# Shaping a Minibinder Against NuoE

The target was NADH-quinone oxidoreductase subunit NuoE.

Target sequence: MAIEQILKNYHNENGNIISILQDIQDHYNFLPSYVLNLISRELKIPLSKIYSVATFYTQFSFNEKGKHIITVCDGTACHVKGGPLLRDYISTQLGIHPGETTEDKLFSLEEVSCLGCCAIAPVMIIDDKIHGSLTVRKVNKILNTVKKSEAAEEGSQ

Starting minibinder sequence: PFHFEEEMRMIHNKEEARLAYRRLLRMLERKKRLFKESGDKEYEEDVEDIEIFLDYLEKKFGVN

Structure prediction before any mutation:
């Protein structure tokens, strides 16, 4: 469906590669390699040109991201206050390392060098909300609340 | 009171995790009994924290 509409819209495509990639990312939330291969074949755009444009612009992602992105700080102030322990706990509970996404696509884990929130360290961001003064107990509650909310949504169909 | 982060710092491998797991199961039983006898919520919080830590040890080191 989405691919067919993209193909219809972009039969004259040399000036439209950025728009094609934007439409792909709006639909899929990333640039799946199989979609890029199909677009390359059907619109007769060299795959190398597609990837050159896609890698030049930072807005494009080649990795599927989870619905909830957890960002933890690994800066010096967070490190002293137990940030690495929280990262380790989160990684263990989700079964992923930083930069990875869970198999059910619910969570991605990311690290940044500084969140600018050292006064309330250790901190994490999830769903655009900053959670500070974290302990393992608080993190456990936050993760379980998100998991319960997702289970309720999935079962409501 | 139980301090999850301090325990994490003390455990670096599966053998240490196995020994800690056995110790913490006994501590868990003791804290449950103390809560039952006194009603003191500090013991109930310790029970919750120890249970969270035991689950963490199982997932990280494969001990039980």
């Amino acid at each position: 469906m989405a691919i067919e509409q993209i193909l219809k819209n972009y039969h004259n495509e040399n000036g439209n590669i950025i728009s094609i990639l934007q439409d792909i990312q709006d639909h899929y939330n990333f640039l799946p390699s199989y979609v890029l291969n199909l677009i390359s074949r059907e619109l007769k755009i060299p795959l190398s040109k597609i990837y050159s444009v896609a890698t030049f612009y930072t807005q494009f992602s080649f990795n599927e991201k989870g619905k909830h992105i957890i960002t933890v700080c690994d800066g010096t102030a967070c490190h002293v206050k137990g940030g690495p322990l929280l990262r380790d706990y989160i990684s263990t509970q989700l079964g992923i390392h930083p930069g990875e996404t869970t198999e059910d696509k619910l969570f991605s884990l990311e690290e940044v060098s500084c969140l600018g929130c050292c006064a309330i360290a250790p901190v994490m961001i999830i769903d655009d909300k900053i959670h500070g003064s974290l302990t393992v107990r608080k993190v456990n509650k936050i993760l379980n609340t998100v998991k319960k909310s997702e289970a309720a949504e999935e079962g409501s169909q | 009171p139980f301090h999850f982060e301090e325990e994490m710092r003390m455990i670096h491998n599966k053998e240490e995790a196995r020994l800690a797991y056995r110790r913490l199961l006994r501590m868990l039983e003791r804290k449950k009994r103390l809560f039952k006898e006194s009603g003191d919520k500090e013991y109930e919080e310790d029970v919750e924290d120890i249970e969270i830590f035991l689950d963490y040890l199982e997932k990280k080191f494969g001990v039980n």

However plausible they appear, all structures and binding effects described here were predicted, not measured.

## Helix 1 and the hydrophobic patch

Trial 1 made the edits F4→I + M8→K in the starting binder, and predicted binding was much weaker. Both positions lay in helix 1, where F4 had rested against target Y89 and V136, and M8 against target L85 and D88. The variant could not be placed on the target with confidence. A charged lysine may have been costly at this largely hydrophobic patch, although its effect could not be separated from that of the isoleucine.

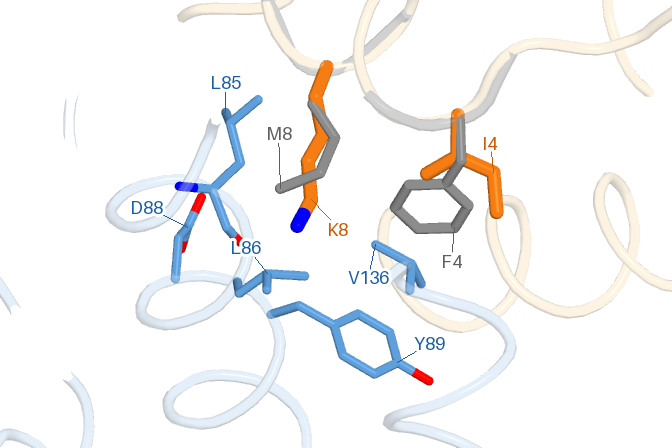
F4→I + M8→K laid onto the earlier pose, with old side chains in gray, new ones in orange, and target L85, L86, D88, Y89 and V136 in blue. These views use one predicted model apiece and draw its polar contacts as dashes; the text goes by what most predictions agree on, which may be fewer bonds.

In trial 2, F4→I + Y56→M also weakened predicted binding greatly. Y56, in binder helix 3, had donated a hydrogen bond to target D88 while lying against target Y89 and T92. Methionine offered neither the hydroxyl nor the flat ring, a possible reason why no reliable complex emerged. The isoleucine shared with trial 1 could equally have contributed.

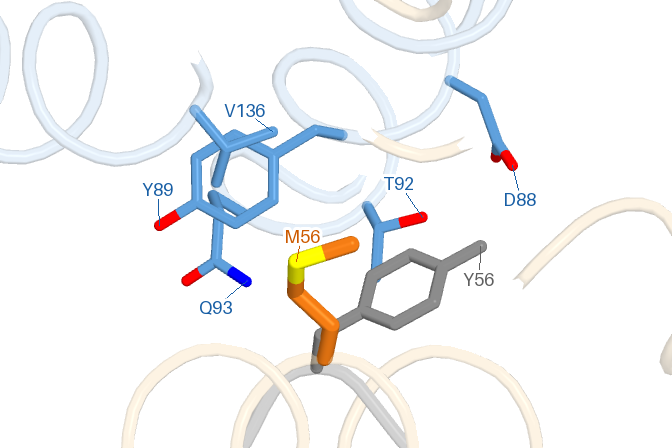
Y56→M laid onto the earlier pose, near target D88, Y89 and T92.

Trial 3 tested E5→I + M8→Y, with far weaker predicted binding as the result. Binder E5 had touched target L85 and formed a hydrogen bond to the backbone of target V136. An isoleucine side chain could not make that bond, and a rigid tyrosine may have fitted poorly where the flexible M8 had been. The new contacts were too uncertain to check either idea.

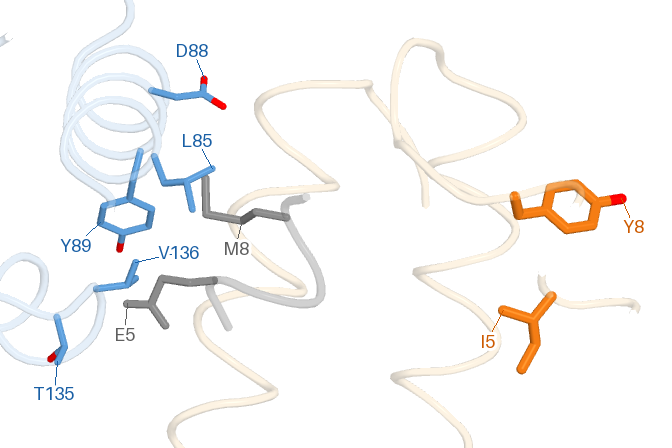
E5→I + M8→Y overlaid on the earlier pose, beside target L85, D88, Y89 and V136.

With F4→Y + D55→R in trial 4, predicted binding again fell sharply, and no dependable pose was found. Tyrosine added a polar hydroxyl to the ring that had met target Y89 and V136, perhaps without a partner to bond to. Arginine reversed the charge at a helix 3 position that had only grazed target Q93.

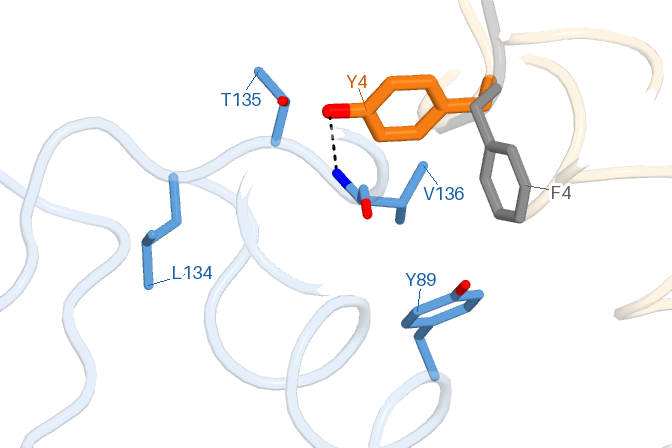
F4→Y with target Y89, L134, T135 and V136.

## The polar rim and the core contacts

Trial 5 introduced E48→Q + D55→T, and predicted binding was weaker. These helix 3 residues had made only glancing contacts, E48 with target R137 and K141, and D55 with target Q93. Removing their negative charges may have reduced attraction to the basic part of the site, since charges can interact without close packing. The variant's placement was uncertain, and the starting binder remained the best design so far.

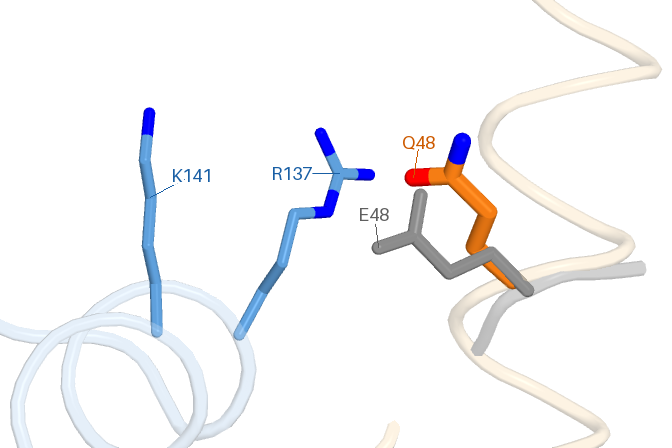
E48→Q with target R137 and K141.

Trial 6 combined F4→L + N13→T, and predicted binding became much stronger. Binder L4 kept the contact with target V136 but gave up the one with target Y89. Its neighbours gained contacts: E5 now pressed against target V136, and M8 reached both Y89 and V136. The smaller leucine may have let helix 1 settle more snugly onto the patch. Binder position 13, in a loop, had no stable target contact before or after, although this trial could not exclude an indirect role. Both edits were carried forward.

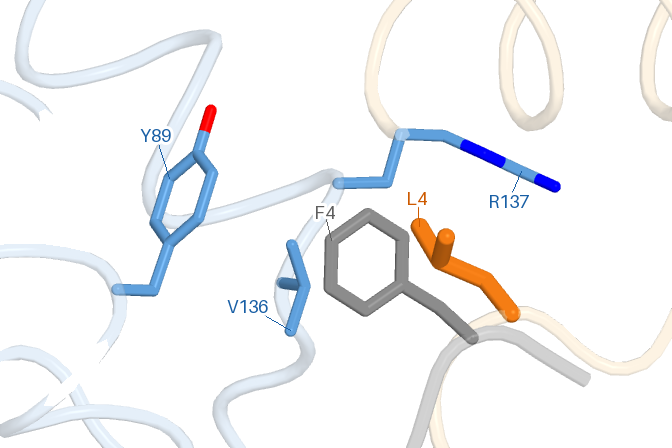
F4→L with target Y89, V136 and R137.

Trial 7 applied E5→Q + I52→H to this new best design so far and gave much weaker predicted binding, with no trustworthy pose. Binder I52 had nestled against target Y89, R137 and N140, where a polar histidine ring may have been a poor substitute for a branched hydrocarbon. Glutamine could in principle have kept the hydrogen bond from E5 to the backbone of target V136, but as a neutral and generally weaker acceptor.

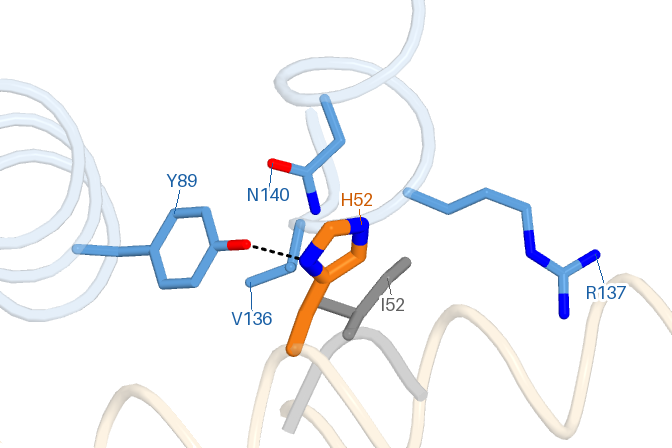
I52→H among target Y89, V136, R137 and N140.

The edits of trial 8, E5→F + E45→R, caused a large drop in predicted binding. Phenylalanine removed the group with which binder E5 had bonded to the target backbone, while arginine put a positive charge where E45 had lain against target R137. Either change could have accounted for the lack of a well-defined complex.

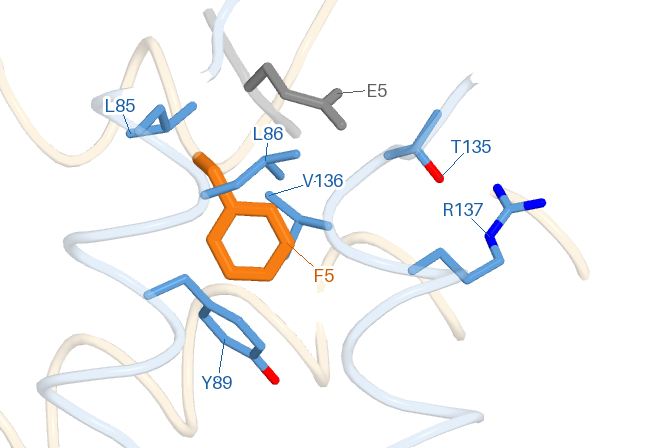
E5→F superimposed on the earlier pose, near target L85, Y89 and V136.

In trial 9, R9→F + Y56→L left predicted binding far weaker. Binder R9 had leaned on target L85, a hydrophobic neighbour that might have been expected to accept phenylalanine. Leucine, however, could not reproduce the hydrogen bond from Y56 to target D88, and it had less surface to lay against D88, Y89 and T92. The pose was unreliable, and the share of each edit stayed unknown.

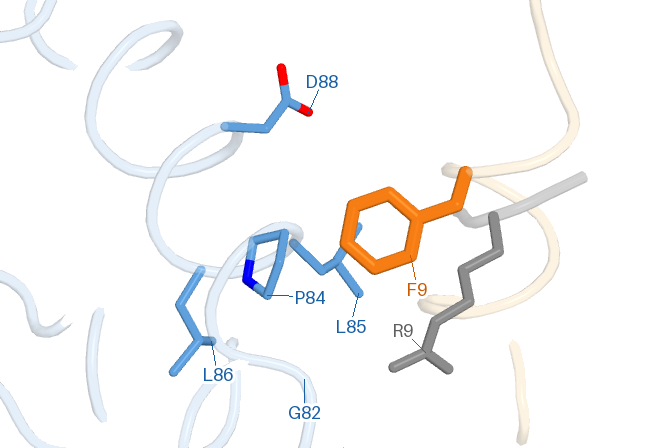
R9→F laid onto the earlier pose, beside target G82, P84 and L85.

## Helix 3 and the binder loops

Trial 10 made E45→R + D55→P, which weakened predicted binding. Binder R45 still lay against target R137, but the pair now carried like charges. Nearby, binder E48 exchanged its packing against R137 for a salt bridge, perhaps offsetting some of the repulsion. Proline lost the hydrogen bond that D55 made to target Q93 in the best design so far and, lacking a backbone NH, may also have strained helix 3.

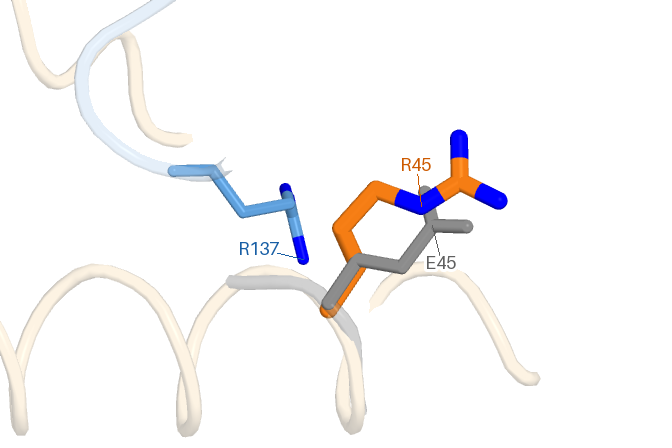
E45→R next to target R137.

After T13→N + D40→K in trial 11, predicted binding was essentially unchanged. Neither binder loop position held a steady contact with the target, with its old or its new side chain. Since asparagine returned without apparent cost, N13→T seemed unlikely to have driven the gain in trial 6, unless D40→K masked a loss. The edits were not retained.

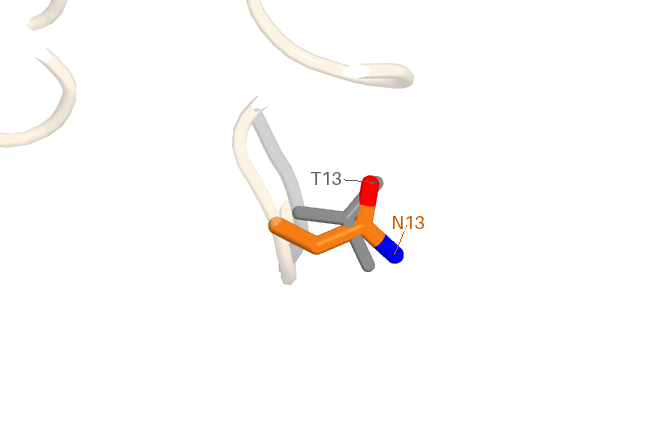
T13→N in a binder loop, with no target residue near enough to be drawn.

## Hydrogen bonds and charged contacts

Trial 12 paired E5→W + D55→T, and predicted binding was much weaker. Both binder residues had formed hydrogen bonds, E5 to the backbone of target V136 and D55 to target Q93. Tryptophan may have been too bulky for the first site, and threonine a poor match for the second, but no convincing pose was available to show this. Isoleucine, glutamine, phenylalanine and tryptophan at position 5 had now all accompanied large losses, though always alongside another edit.

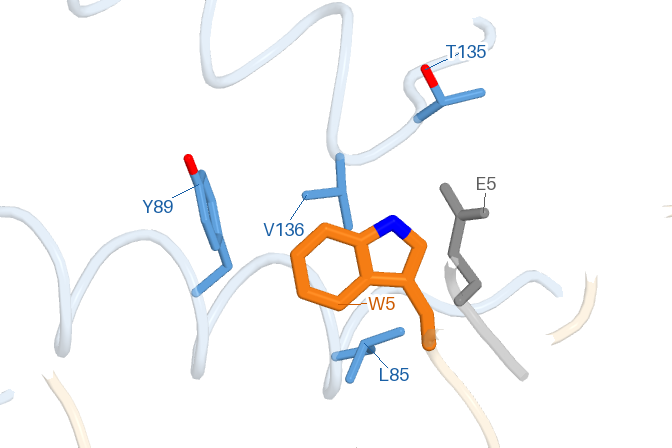
E5→W overlaid on the earlier pose, with target L85, Y89, T135 and V136.

For E48→W + K60→N in trial 13, the prediction was again for far weaker binding. Binder E48 had rested on target R137, and K60 had formed a salt bridge with target D88. The edits removed a complementary charge at each end of the contact face of helix 3, which may explain why the binder no longer took up a definite position.

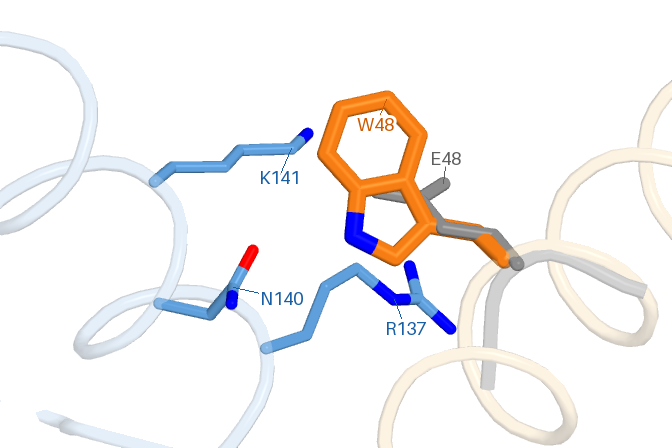
E48→W with target R137, N140 and K141.

## Packing along helices 1 and 3

Trial 14 tested L4→F + L19→I, and predicted binding weakened substantially. The restored F4 still touched target V136, but binder M8 lost its contact there and met target D88 instead. Binder E48 and Y56 also lost their packing against target R137 and D88, respectively. Position 19, in helix 2, had no lasting target contact in either form. Together with trials 6 and 11, this suggested that leucine at position 4 let the surrounding residues fit better, although an effect of L19→I on the fold remained possible.

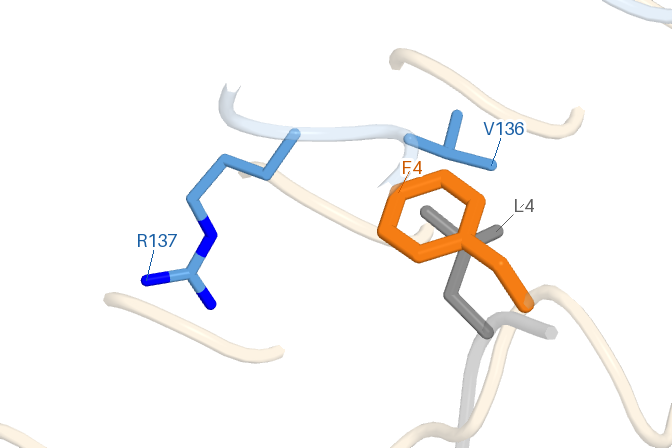
L4→F with target V136 and R137.

In trial 15, M8→F + Y56→M produced much weaker predicted binding and an uncertain pose. Binder M8 had fitted among target L85, Y89 and V136, while Y56 had bonded to target D88 and covered Y89 and T92. Both replacements were hydrophobic, so hydrophobicity alone appeared insufficient. The shape of these side chains, or the tyrosine hydroxyl, probably mattered as well.

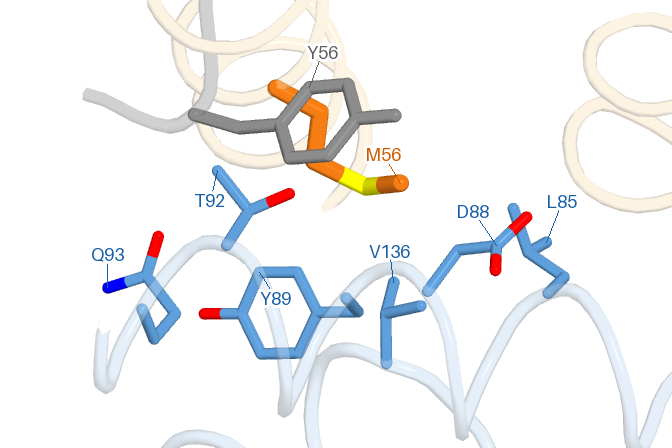
Y56→M near target D88, Y89, T92 and Q93.

Trial 16 introduced M8→R + R9→K, and predicted binding dropped steeply. Like the lysine of trial 1, arginine put a charge at a binder position that faced hydrophobic target residues, here L85, Y89 and V136. This seemed a likelier cause than R9→K, which preserved the charge beside target L85, but the complex was too poorly defined to reveal the new contacts.

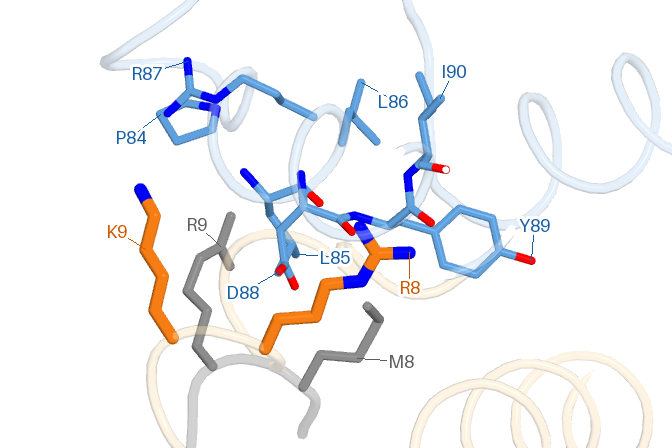
M8→R + R9→K superimposed on the earlier pose, near target P84, L85, D88 and Y89.

Trial 17 made S38→T + K59→L, and predicted binding was stronger. In binder helix 3, K59 had only brushed target T92 and Q93, whereas L59 packed against Q93. Leucine may have supplied a compact nonpolar surface for the methylene groups of that glutamine. Binder position 38, in helix 2, made no steady target contact as either serine or threonine. The contacts therefore pointed toward K59→L without isolating it, and both edits were kept.

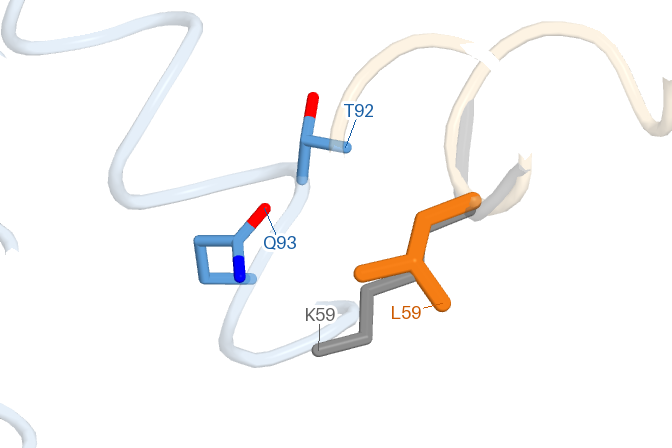
K59→L with target T92 and Q93.

## The whole interface

The best design overall came from trial 17 and carried F4→L + N13→T + S38→T + K59→L. Its predicted binding was much stronger than that of the starting binder, and its interface was modelled with confidence.

Final minibinder sequence: PFHLEEEMRMIHTKEEARLAYRRLLRMLERKKRLFKETGDKEYEEDVEDIEIFLDYLELKFGVN

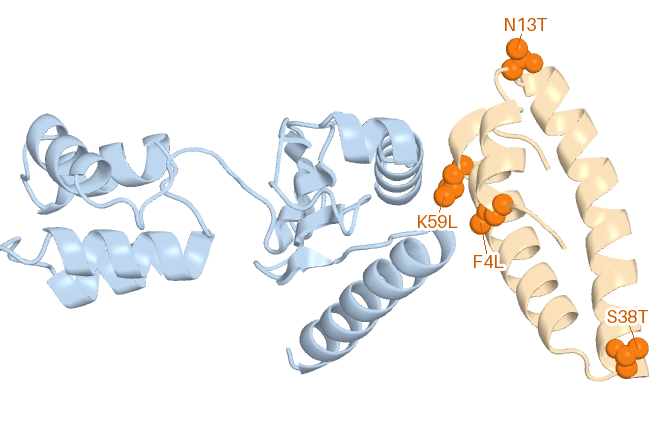
The final complex, with the target in pale blue, the binder in pale orange, and side chains that differ from the start as orange spheres.

On helix 1, the predictions favored moderately sized nonpolar side chains against the target patch of L85, Y89 and V136. Leucine suited binder position 4, and a flexible methionine at position 8 spanned the patch. Beside them, glutamate at position 5 provided both packing and a hydrogen bond to the target backbone, while binder R9 lay against L85.

On helix 3, they favored a branched hydrophobic residue, I52, against target Y89, R137 and N140, and a tyrosine at position 56 that could pack while bonding to target D88. Complementary charges flanked this centre, with salt bridges from binder E48 to target K141, D49 to target R137, and K60 to target D88. Target Q93 was met by a hydrogen bond from binder D55 and by the nonpolar surface of L59.

The predictions disfavored variants with aromatic residues or isoleucine at binder position 4, charged or aromatic residues at position 8, histidine at position 52, or any tested replacement of E5 or Y56. They also argued against a positive charge beside target R137, proline within helix 3, and removal of the charges at binder positions 48, 55 and 60. Because every trial changed two residues, these preferences remained inferences, best supported where several different substitutions pointed the same way.